Q: One phenylalanine stands out on this target: a broad, greasy ring on a helix, with acidic and polar side chains close by. The target is an acylphosphatase from the Bacteroidota/Chlorobiota group, and the binder is a nanobody. Numbering simply counts along each chain.
Target sequence: MKKNNMMREWVTRHIIVRGRVQGVGFRVFVRDVAVAFDIRGWVKNNPDGSLELVAHGIKENFQSFVEQIEIGPPSSRVDQVEVQTSEIDTSDSMFRIIA
Starting nanobody: QVQLQESGGGLVQAGGSLRLSCAVSGITFSEYNFYWYRQAPGKQRELVAIILVNGKAGYADSAKGRFTISRDNTKNTVYLQMDNLKPEDTAVYYCNAKRGVDEYWGQGTQVTVSS

This is the structural model for those sequences.
């Protein structure tokens, strides 16, 4: 049975992750955790070495997702996670790796 | 020395069930998040399920509705109950523990699902 999302608070956030976060399987980790907690959006590597995400989901699940991002996958080191509100996420039905 | 010991794998017919166990020693079990990953031959390792310190669980799409992760802090053991198994569930299943930068892996247990 699908959850009743109309009664739950949804959040959308733009997230920048800094540290040793590229070349360590972070984008795959983010996608897998997002699927596990029903988070929609995308992740990409930035040229400056950071990871950039837009993530959209039910507030409780979003909190769990961010906690996992702060830990990161094996071999990573997460130095900083910047979280900002976002108004631009629209019709994504899944979580994608876009670069 | 930290040890994660998986068990409970084996050969099972499609539609059947298995319960995997991951017995943990050498760490403060209650402080770790636990993960089940699996890897089939020639494929990348994929996340199956997560159980957090507070007991909240999350599941990959391939596992939702069929698999249940749980933890028993009195036995320092993580479980994966796998129901309605399918041939595509055939893989080596690995237990993984994380707390901040601390990370440990088990050696894996083979699950084979025949049609």
């Amino acid at each position: 049975m699908k959850k009743n999302n109309m009664m739950r608070e949804w959040v959308t956030r733009h997230i920048i992750v800094r540290g040793r976060v590229q070349g360590v399987g972070f984008r795959v980790f983010v996608r897998d955790v997002a699927v596990a907690f029903d988070i929609r959006g995308w992740v990409k590597n930035n040229p400056d070495g950071s990871l950039e995400l837009v993530a959209h989901g039910i507030k409780e699940n979003f909190q769990s997702f961010v906690e996992q991002i702060e830990i990161g996958p094996p071999s990573s080191r997460v130095d900083q996670v910047e979280v900002q509100t976002s108004e631009i996420d629209t019709s994504d039905s899944m979580f994608r790796i876009i670069a | 020395q930290v040890q994660l010991q998986e068990s409970g794998g084996g050969l099972v017919q499609a539609g059947g069930s298995l319960r995997l166990s991951c017995a943990v020693s050498g760490i403060t079990f209650s402080e770790y998040n636990f993960y089940w990953y699996r890897q089939a031959p020639g494929k990348q390792r994929e996340l199956v399920a997560i159980i957090l310190v507070n007991g909240k669980a999350g599941y990959a799409d391939s596992a939702k509705g069929r698999f249940t992760i749980s933890r028993d802090n009195t036995k320092n053991t993580v479980y994966l109950q796998m129901d309605n198994l399918k041939p595509e569930d055939t893989a080596v299943y690995y237990c993984n523990a994380k707390r901040g930068v601390d990370e440990y892996w088990g050696q894996g247990t083979q699950v084979t699902v025949s049609s």
What does the nanobody meet there?

A: The ring is the target's F37. The reported structures and binding changes are a computational model's predictions, not observations. In the starting model, the binder's K56, in CDR2, lies against F37 and S64 of the target, forms a salt bridge with its E60 and hydrogen-bonds to its N61. Nearby, the binder's Y35 (CDR1) reaches the target's Q68, and its K98 and E103 (both CDR3) rest on the target's I71 and P74. This design is the first incumbent.

Q: Start in CDR3, then. What does the swap K98->F do?

A: It scores below the incumbent, which stays in place. The binder's K98 lies along the target's I71, and the model can't place F98 with any certainty. The likely cost is the lysine's positive charge, which phenylalanine gives up, although no charged partner is listed for it on the target.

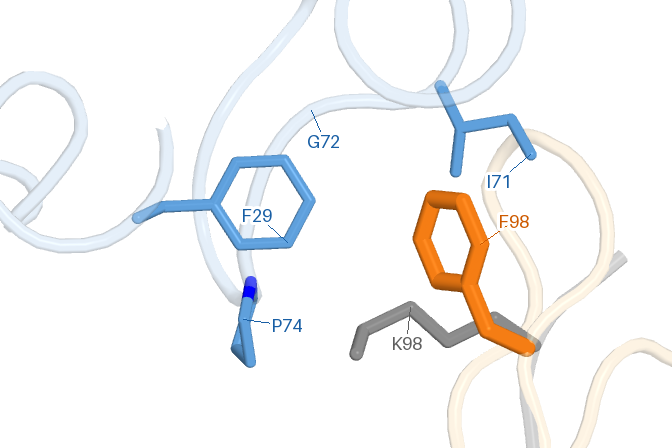
Close-up of K98->F, the variant laid onto the earlier design's pose: old side chain gray, new one orange, and the target's F29, I71, G72 and P74 blue. In every panel, a dashed line is a polar contact in that particular model; the text follows the consensus of the predictions, so the two can differ.

Q: The next step changes four binder residues at once: N33->Q in CDR1, K56->N and G58->L in CDR2, and K98->Y in CDR3. How does the set fare?

A: Predicted affinity is far lower, and the incumbent is kept. Before the swaps, the binder's N33 lightly touches the target's Q68 and I71, G58 brushes its A36 and F37, and K56 and K98 hold the contacts already described. None of the four replacements settles into a reliable position. Two lysines lose their charge here, which may hurt beside the acidic E60 of the target, but the step can't divide the blame among the four.

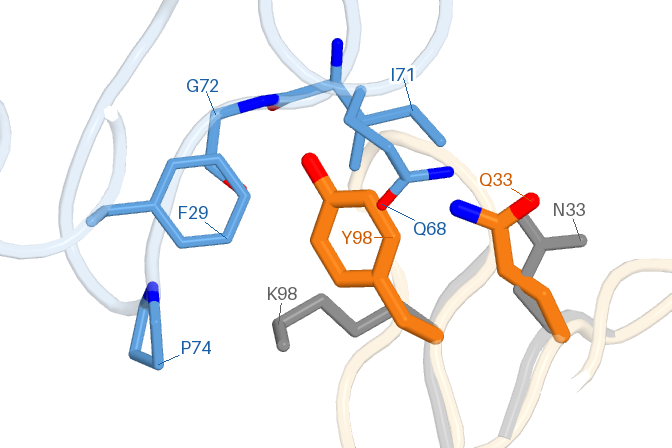
Close-up of K98->Y and N33->Q, laid onto the earlier design's pose, with the target's F29, Q68, I71, G72 and P74.

Q: Now a swap that removes a single hydroxyl, Y35->F in CDR1. What happens?

A: The modelled interaction gets much weaker, so Y35 stays. That tyrosine both packs against the target's Q68 and hydrogen-bonds to it. Phenylalanine keeps the ring but has no hydroxyl, so it probably leaves the polar Q68 without a partner. The model is also unsure where F35 sits.

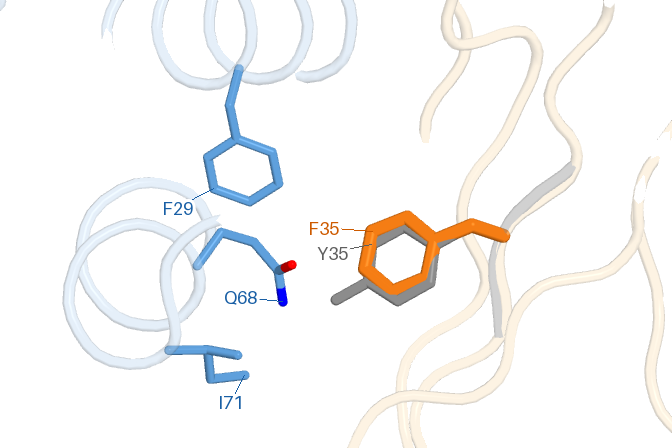
Close-up of Y35->F, laid onto the earlier design's pose, with the target's F29, Q68 and I71.

Q: G58 has no side chain at all. What if CDR2 gains one there, with G58->I?

A: The variant falls far below the incumbent and is dropped. The binder's G58 only skims the target's A36 and F37, and I58 has no dependable placement. Bulk is the natural suspect: a branched side chain needs room that glycine leaves free.

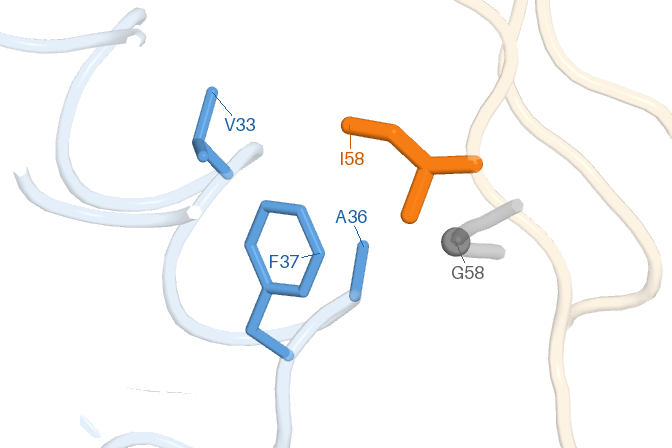
Close-up of G58->I beside the target's V33, A36 and F37.

Q: K56 sits right at the distinctive phenylalanine. Does an aromatic partner suit it, as in K56->Y?

A: No, predicted affinity drops sharply, and the lysine is retained. K56 covers the target's F37 and S64 while also pairing with E60 and N61. Tyrosine could in principle stack on F37, but it carries no positive charge to answer E60, which may be why it fails. Its modelled position is uncertain too.

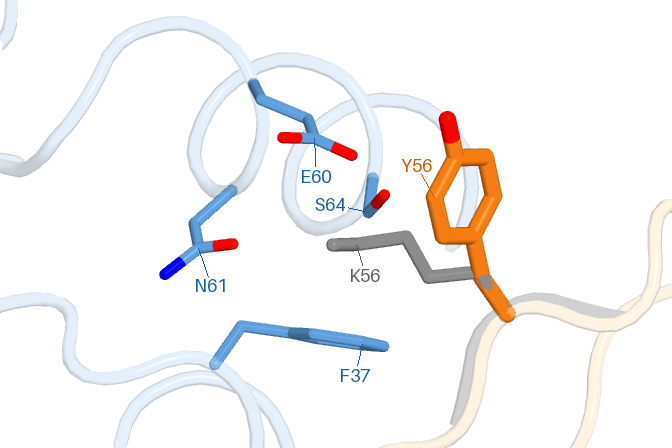
Close-up of K56->Y, laid onto the earlier design's pose, with the target's F37, E60, N61 and S64.

Q: Another step with four swaps: Y35->G in CDR1, Y59->F in CDR2, and K98->R and G100->A in CDR3. Where does that land?

A: It scores below the incumbent, which carries on unchanged. G35 has no lasting contact with the target, so the link to Q68 is gone. F59 still grazes the target's V35 and A36, as Y59 does, and A100 touches I71 as lightly as G100. R98 trades packing on I71 for a hydrogen bond to the backbone of the target's G72. Elsewhere, the binder's I50 loses its packing on V33. The missing tyrosine side chain is a plausible cause, but the step doesn't isolate it.

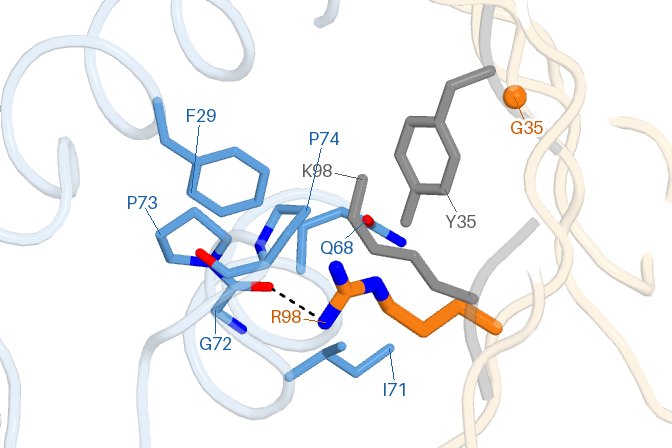
Close-up of K98->R and Y35->G with the target's F29, Q68, I71, G72, P73 and P74.

Q: Back to position 98 alone, with a polar but uncharged side chain: K98->Q?

A: The modelled interaction is weaker, and K98 remains. Glutamine is shorter than lysine and neutral, and the model finds no firm position for it against the target's I71. Like phenylalanine here, it lacks the positive charge, so that loss is a reasonable common explanation.

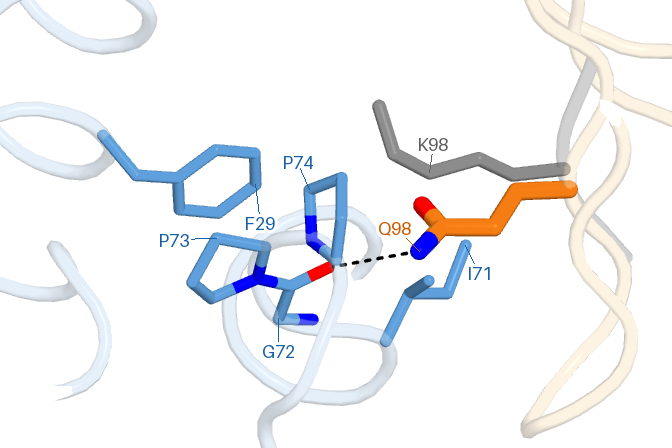
Close-up of K98->Q with the target's F29, I71, G72, P73 and P74.

Q: Next, a very conservative swap in CDR2: L52->I. Does so small a change register?

A: It does: predicted affinity is lower, and the leucine is kept. The binder's L52 lightly touches the target's F37, S64, E67 and Q68. Isoleucine is just as greasy and about the same size, but it branches closer to the backbone, so shape may matter more than oiliness. With I52 poorly placed in the model, the contacts can't confirm that.

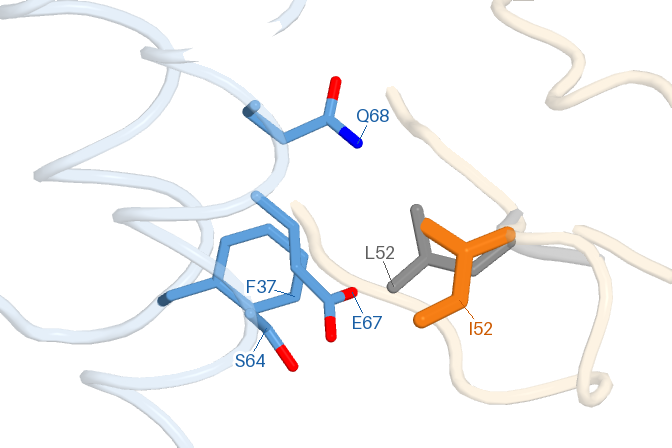
Close-up of L52->I, laid onto the earlier design's pose, with the target's F37, S64, E67 and Q68.

Q: What about a combined step: Y35->F, Y59->R, G100->N and E103->D?

A: This set scores below the incumbent, and none of it is carried forward. The binder's Y35 gives up its hydroxyl again, a change that is already costly alone. Y59 had been brushing the target's V35 and A36, G100 its I71, and E103 had been resting on its P74. All four new side chains are uncertain in the model, so the share due to positions 59, 100 and 103 is unknown.

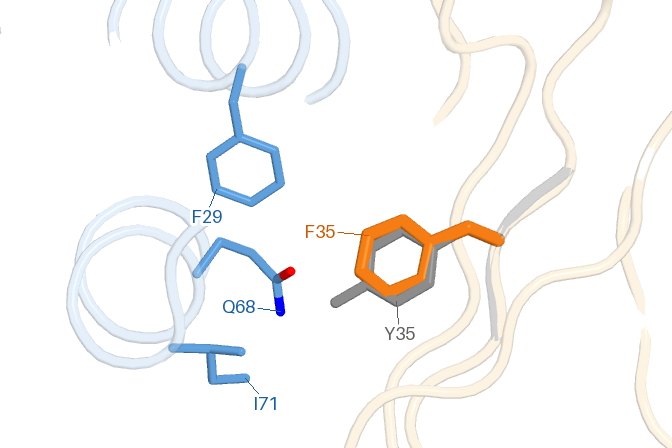
Close-up of Y35->F, laid onto the earlier design's pose, with the target's F29, Q68 and I71.

Q: Suppose CDR2 becomes much more aromatic: K56->W and A57->W, together with Y59->G and, in CDR3, E103->V. What then?

A: Predicted affinity falls a long way, and the incumbent holds. K56 loses its charge beside the target's E60, and A57, which only skims F37, becomes very large. Y59 loses its whole side chain, while E103 swaps an acid for a small greasy group near P74. No replacement has a trustworthy pose. Tryptophan's lack of charge at 56 may contribute, but nothing here separates the four effects.

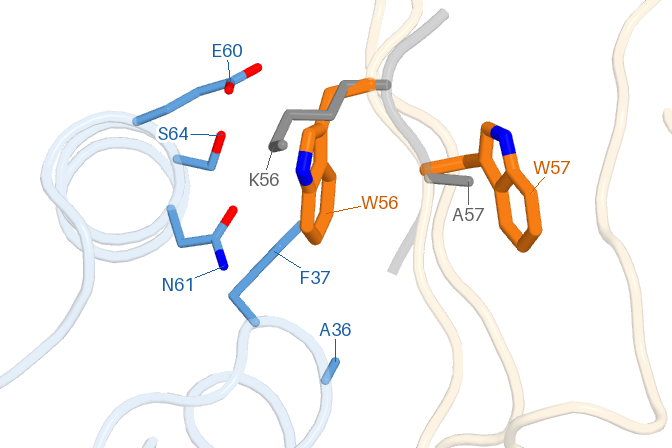
Close-up of K56->W and A57->W, laid onto the earlier design's pose, with the target's A36, F37, E60, N61 and S64.

Q: Then a large ring in CDR1 by itself: N33->W?

A: It scores below the incumbent, so N33 stays. That asparagine makes only slight contact with the target's Q68 and I71. Tryptophan is far bulkier and mostly nonpolar, and it probably crowds a spot where a small polar residue fits. The model doesn't commit to a position for it.

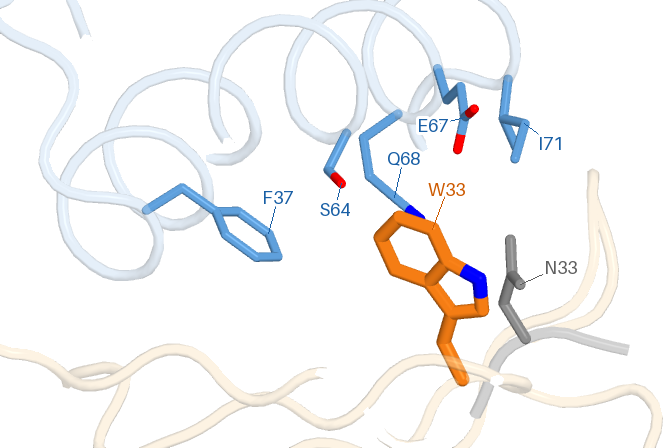
Close-up of N33->W with the target's F37, S64, E67, Q68 and I71.

Q: The next step joins N33->I in CDR1, A57->W and G58->W in CDR2, and E103->Q in CDR3. Its outcome?

A: The modelled interaction becomes far weaker, and the step is discarded. Two neighbouring small residues, A57 and G58, both turn into tryptophans next to the target's F37, with A36 also close to position 58. Crowding is a fair guess, in line with the loss from isoleucine at 58. Still, N33 and E103 change as well, and none of the new side chains is placed with confidence.

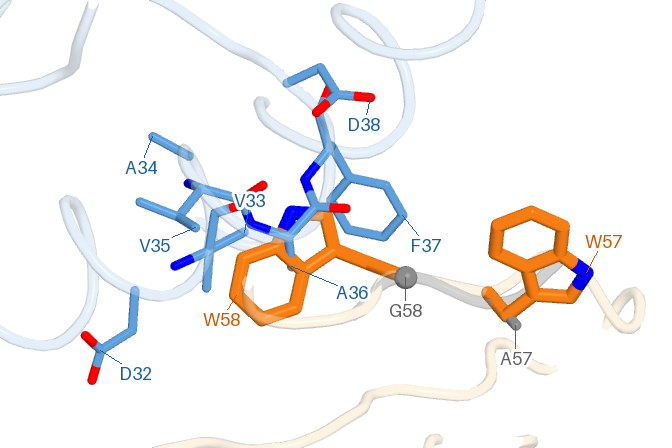
Close-up of G58->W and A57->W, laid onto the earlier design's pose, with the target's D32, V33, A34, V35, A36, F37 and D38.

Q: And if K56 turns acidic? The set is N33->Y, K56->D, G58->F and E103->W.

A: It lands far below the incumbent, which is left as it was. K56->D reverses the charge facing the target's E60, so attraction would be expected to become repulsion. F58 also adds a ring where glycine had left space near A36 and F37. Both are sensible suspects, but Y33 and W103 change too, and the model places none of the four reliably.

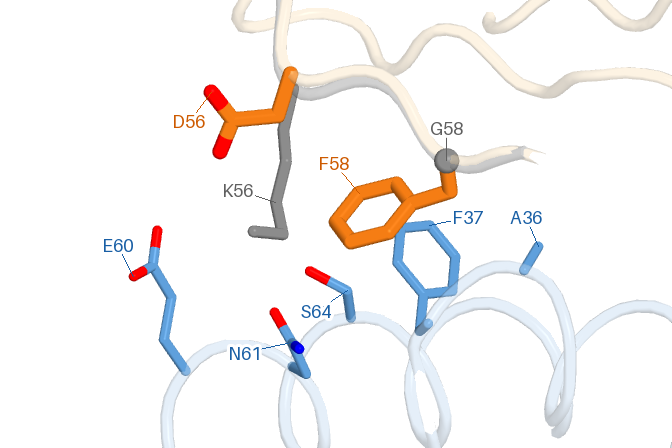
Close-up of K56->D and G58->F, laid onto the earlier design's pose, with the target's A36, F37, E60, N61 and S64.

Q: Y59 has so far changed only in company. What does Y59->V do alone?

A: Predicted affinity is lower, and the tyrosine stays. The binder's Y59, in CDR2, only lightly meets the target's V35 and A36. Valine is smaller and has no aromatic ring, so it may cover less of that greasy patch. The contacts give little more to go on, since V59 has no settled pose.

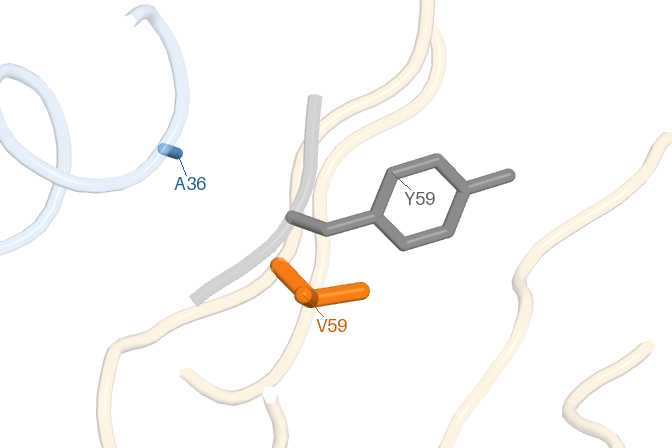
Close-up of Y59->V beside the target's A36.

Q: Position 98 again, now keeping the positive charge: K98->R, with nothing else changed?

A: This one scores above the incumbent and becomes the new one. R98 still packs on the target's I71, and it adds P74 as well as hydrogen bonds to the backbone of G72 and P73. Arginine is larger and can form more hydrogen bonds than lysine, which probably accounts for the gain. It also suggests that the earlier set containing K98->R was held back by its other swaps.

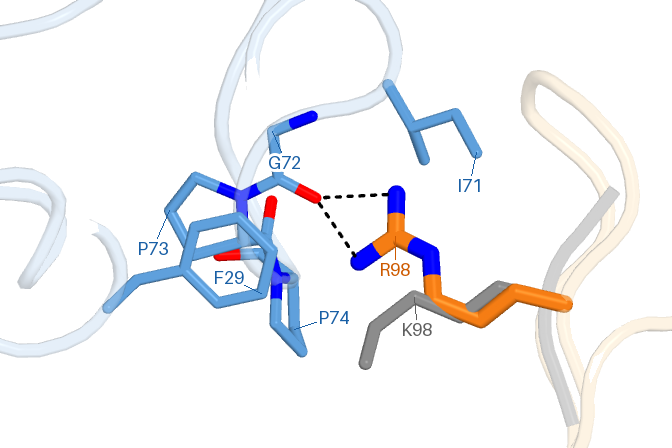
Close-up of K98->R with the target's F29, I71, G72, P73 and P74.

Q: With R98 in place, what follows from a second arginine nearby, G100->R?

A: Predicted affinity is higher again, and R100 is carried forward. The binder's G100 barely reaches the target's I71. R100 makes light contact with E70, I71 and V78. Its positive charge may be welcome near the acidic E70, though the model shows no salt bridge, so the reason stays tentative.

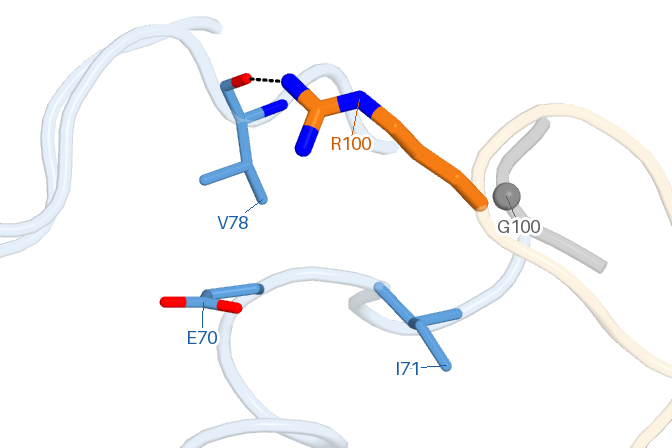
Close-up of G100->R with the target's E70, I71 and V78.

Q: On top of both arginines comes a set: F34->M in CDR1, K56->H in CDR2, and V101->G and E103->D in CDR3. How does it compare?

A: The set scores above the incumbent and replaces it. In the design it starts from, K56 packs on the target's F37, N61 and S64 and hydrogen-bonds to N61, but the salt bridge to E60 is no longer listed. H56 packs on F37, E60 and N61 and hydrogen-bonds to both N61 and S64. Histidine offers a flat ring with polar nitrogens, which plausibly suits this mixed patch. D103 still rests on P74, as E103 did, while positions 34 and 101 have no steady contact before or after. The gain belongs to the set, since no swap is tested alone.

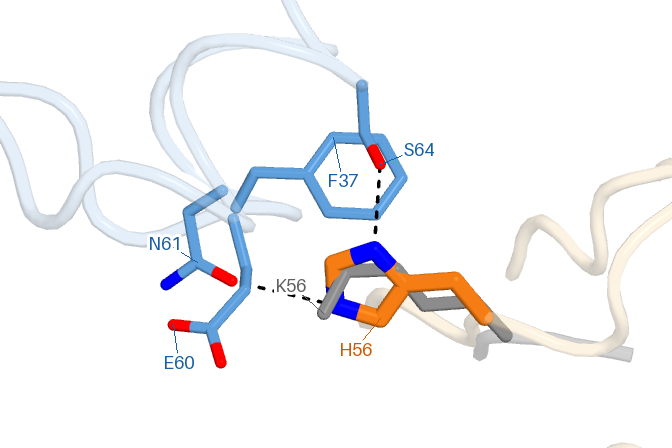
Close-up of K56->H with the target's F37, E60, N61 and S64.

Q: Finally L52->Y, which puts a ring beside H56. What does the model say?

A: It puts the variant far below the incumbent, and L52 is kept. In this design the leucine packs on the target's F37 and S64. Tyrosine is bigger and more polar, so it probably fits the space less well, and its modelled position is unsure.

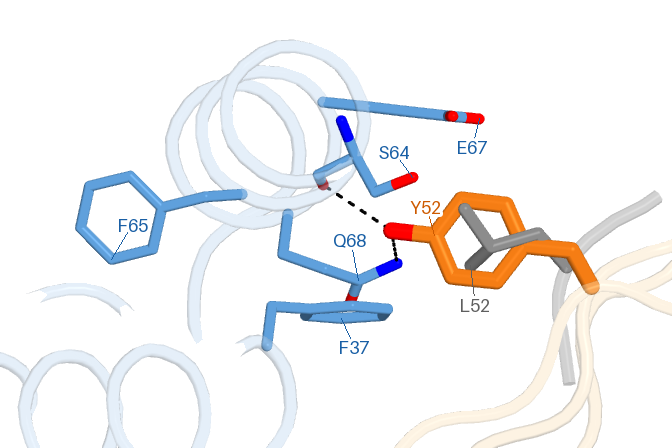
Close-up of L52->Y with the target's F37, S64, F65, E67 and Q68.

Q: So which design ends up on top, and what does it look like?

A: The best is the incumbent carrying K98->R, G100->R, F34->M, K56->H, V101->G and E103->D. Its predicted affinity is far higher than the starting nanobody's, and its modelled interface is confident.
Final nanobody: QVQLQESGGGLVQAGGSLRLSCAVSGITFSEYNMYWYRQAPGKQRELVAIILVNGHAGYADSAKGRFTISRDNTKNTVYLQMDNLKPEDTAVYYCNARRRGDDYWGQGTQVTVSS
In this last model, the binder's R98 is listed as packing on the target's P74, without the backbone hydrogen bonds seen when it first appeared.

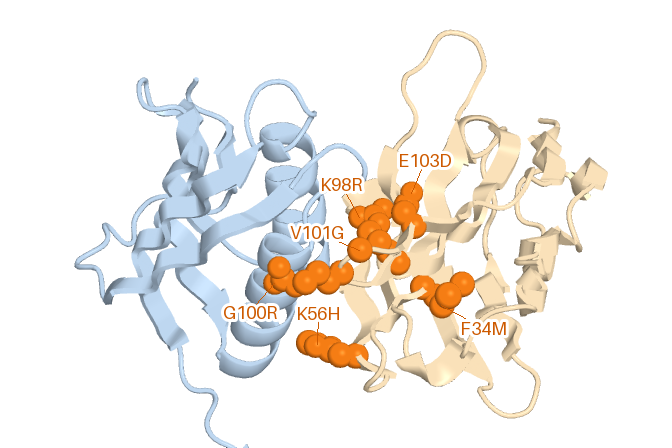
The whole final complex, target pale blue and binder pale orange, with the side chains that differ from the start as orange spheres.

Q: What does this target want from a binder?

A: The predictions favor a mixed surface. At the centre, around the target's F37, E60, N61 and S64, position 56 wants a side chain that can cover the ring and also make polar contacts. Lysine serves, and histidine appears in the best design, though it arrived with three other swaps. Tyrosine fails there alone, and asparagine, tryptophan and aspartate appear only in losing sets.

Next to it, position 52 favors leucine: both isoleucine and tyrosine lower the prediction. Position 58 favors glycine. Isoleucine is costly alone, and every set with a larger residue there loses. Tryptophan at 57 appears only in losing sets, so bulk is best avoided there too, with less certainty.

In CDR1, keep the tyrosine at 35, whose hydroxyl suits the target's Q68, and the small polar asparagine at 33. Tyrosine is also the safe choice at 59, since valine alone does worse.

In CDR3, position 98 wants a long, positively charged side chain: arginine beats lysine, while phenylalanine and glutamine fall short. Arginine also helps at 100, near the target's E70 and I71. At 103, a small acidic residue against P74 is compatible with the best design, but aspartate also appears in a losing set, so its own effect is unknown. The same doubt covers methionine at 34 and glycine at 101.

Some contacts are never tested by a swap: the binder's L47 on the target's D32, I50 on V33 and F37, D61 on V35, and K64 with D38 and the backbone of V35. Leaving them alone is the cautious choice, not a demonstrated need.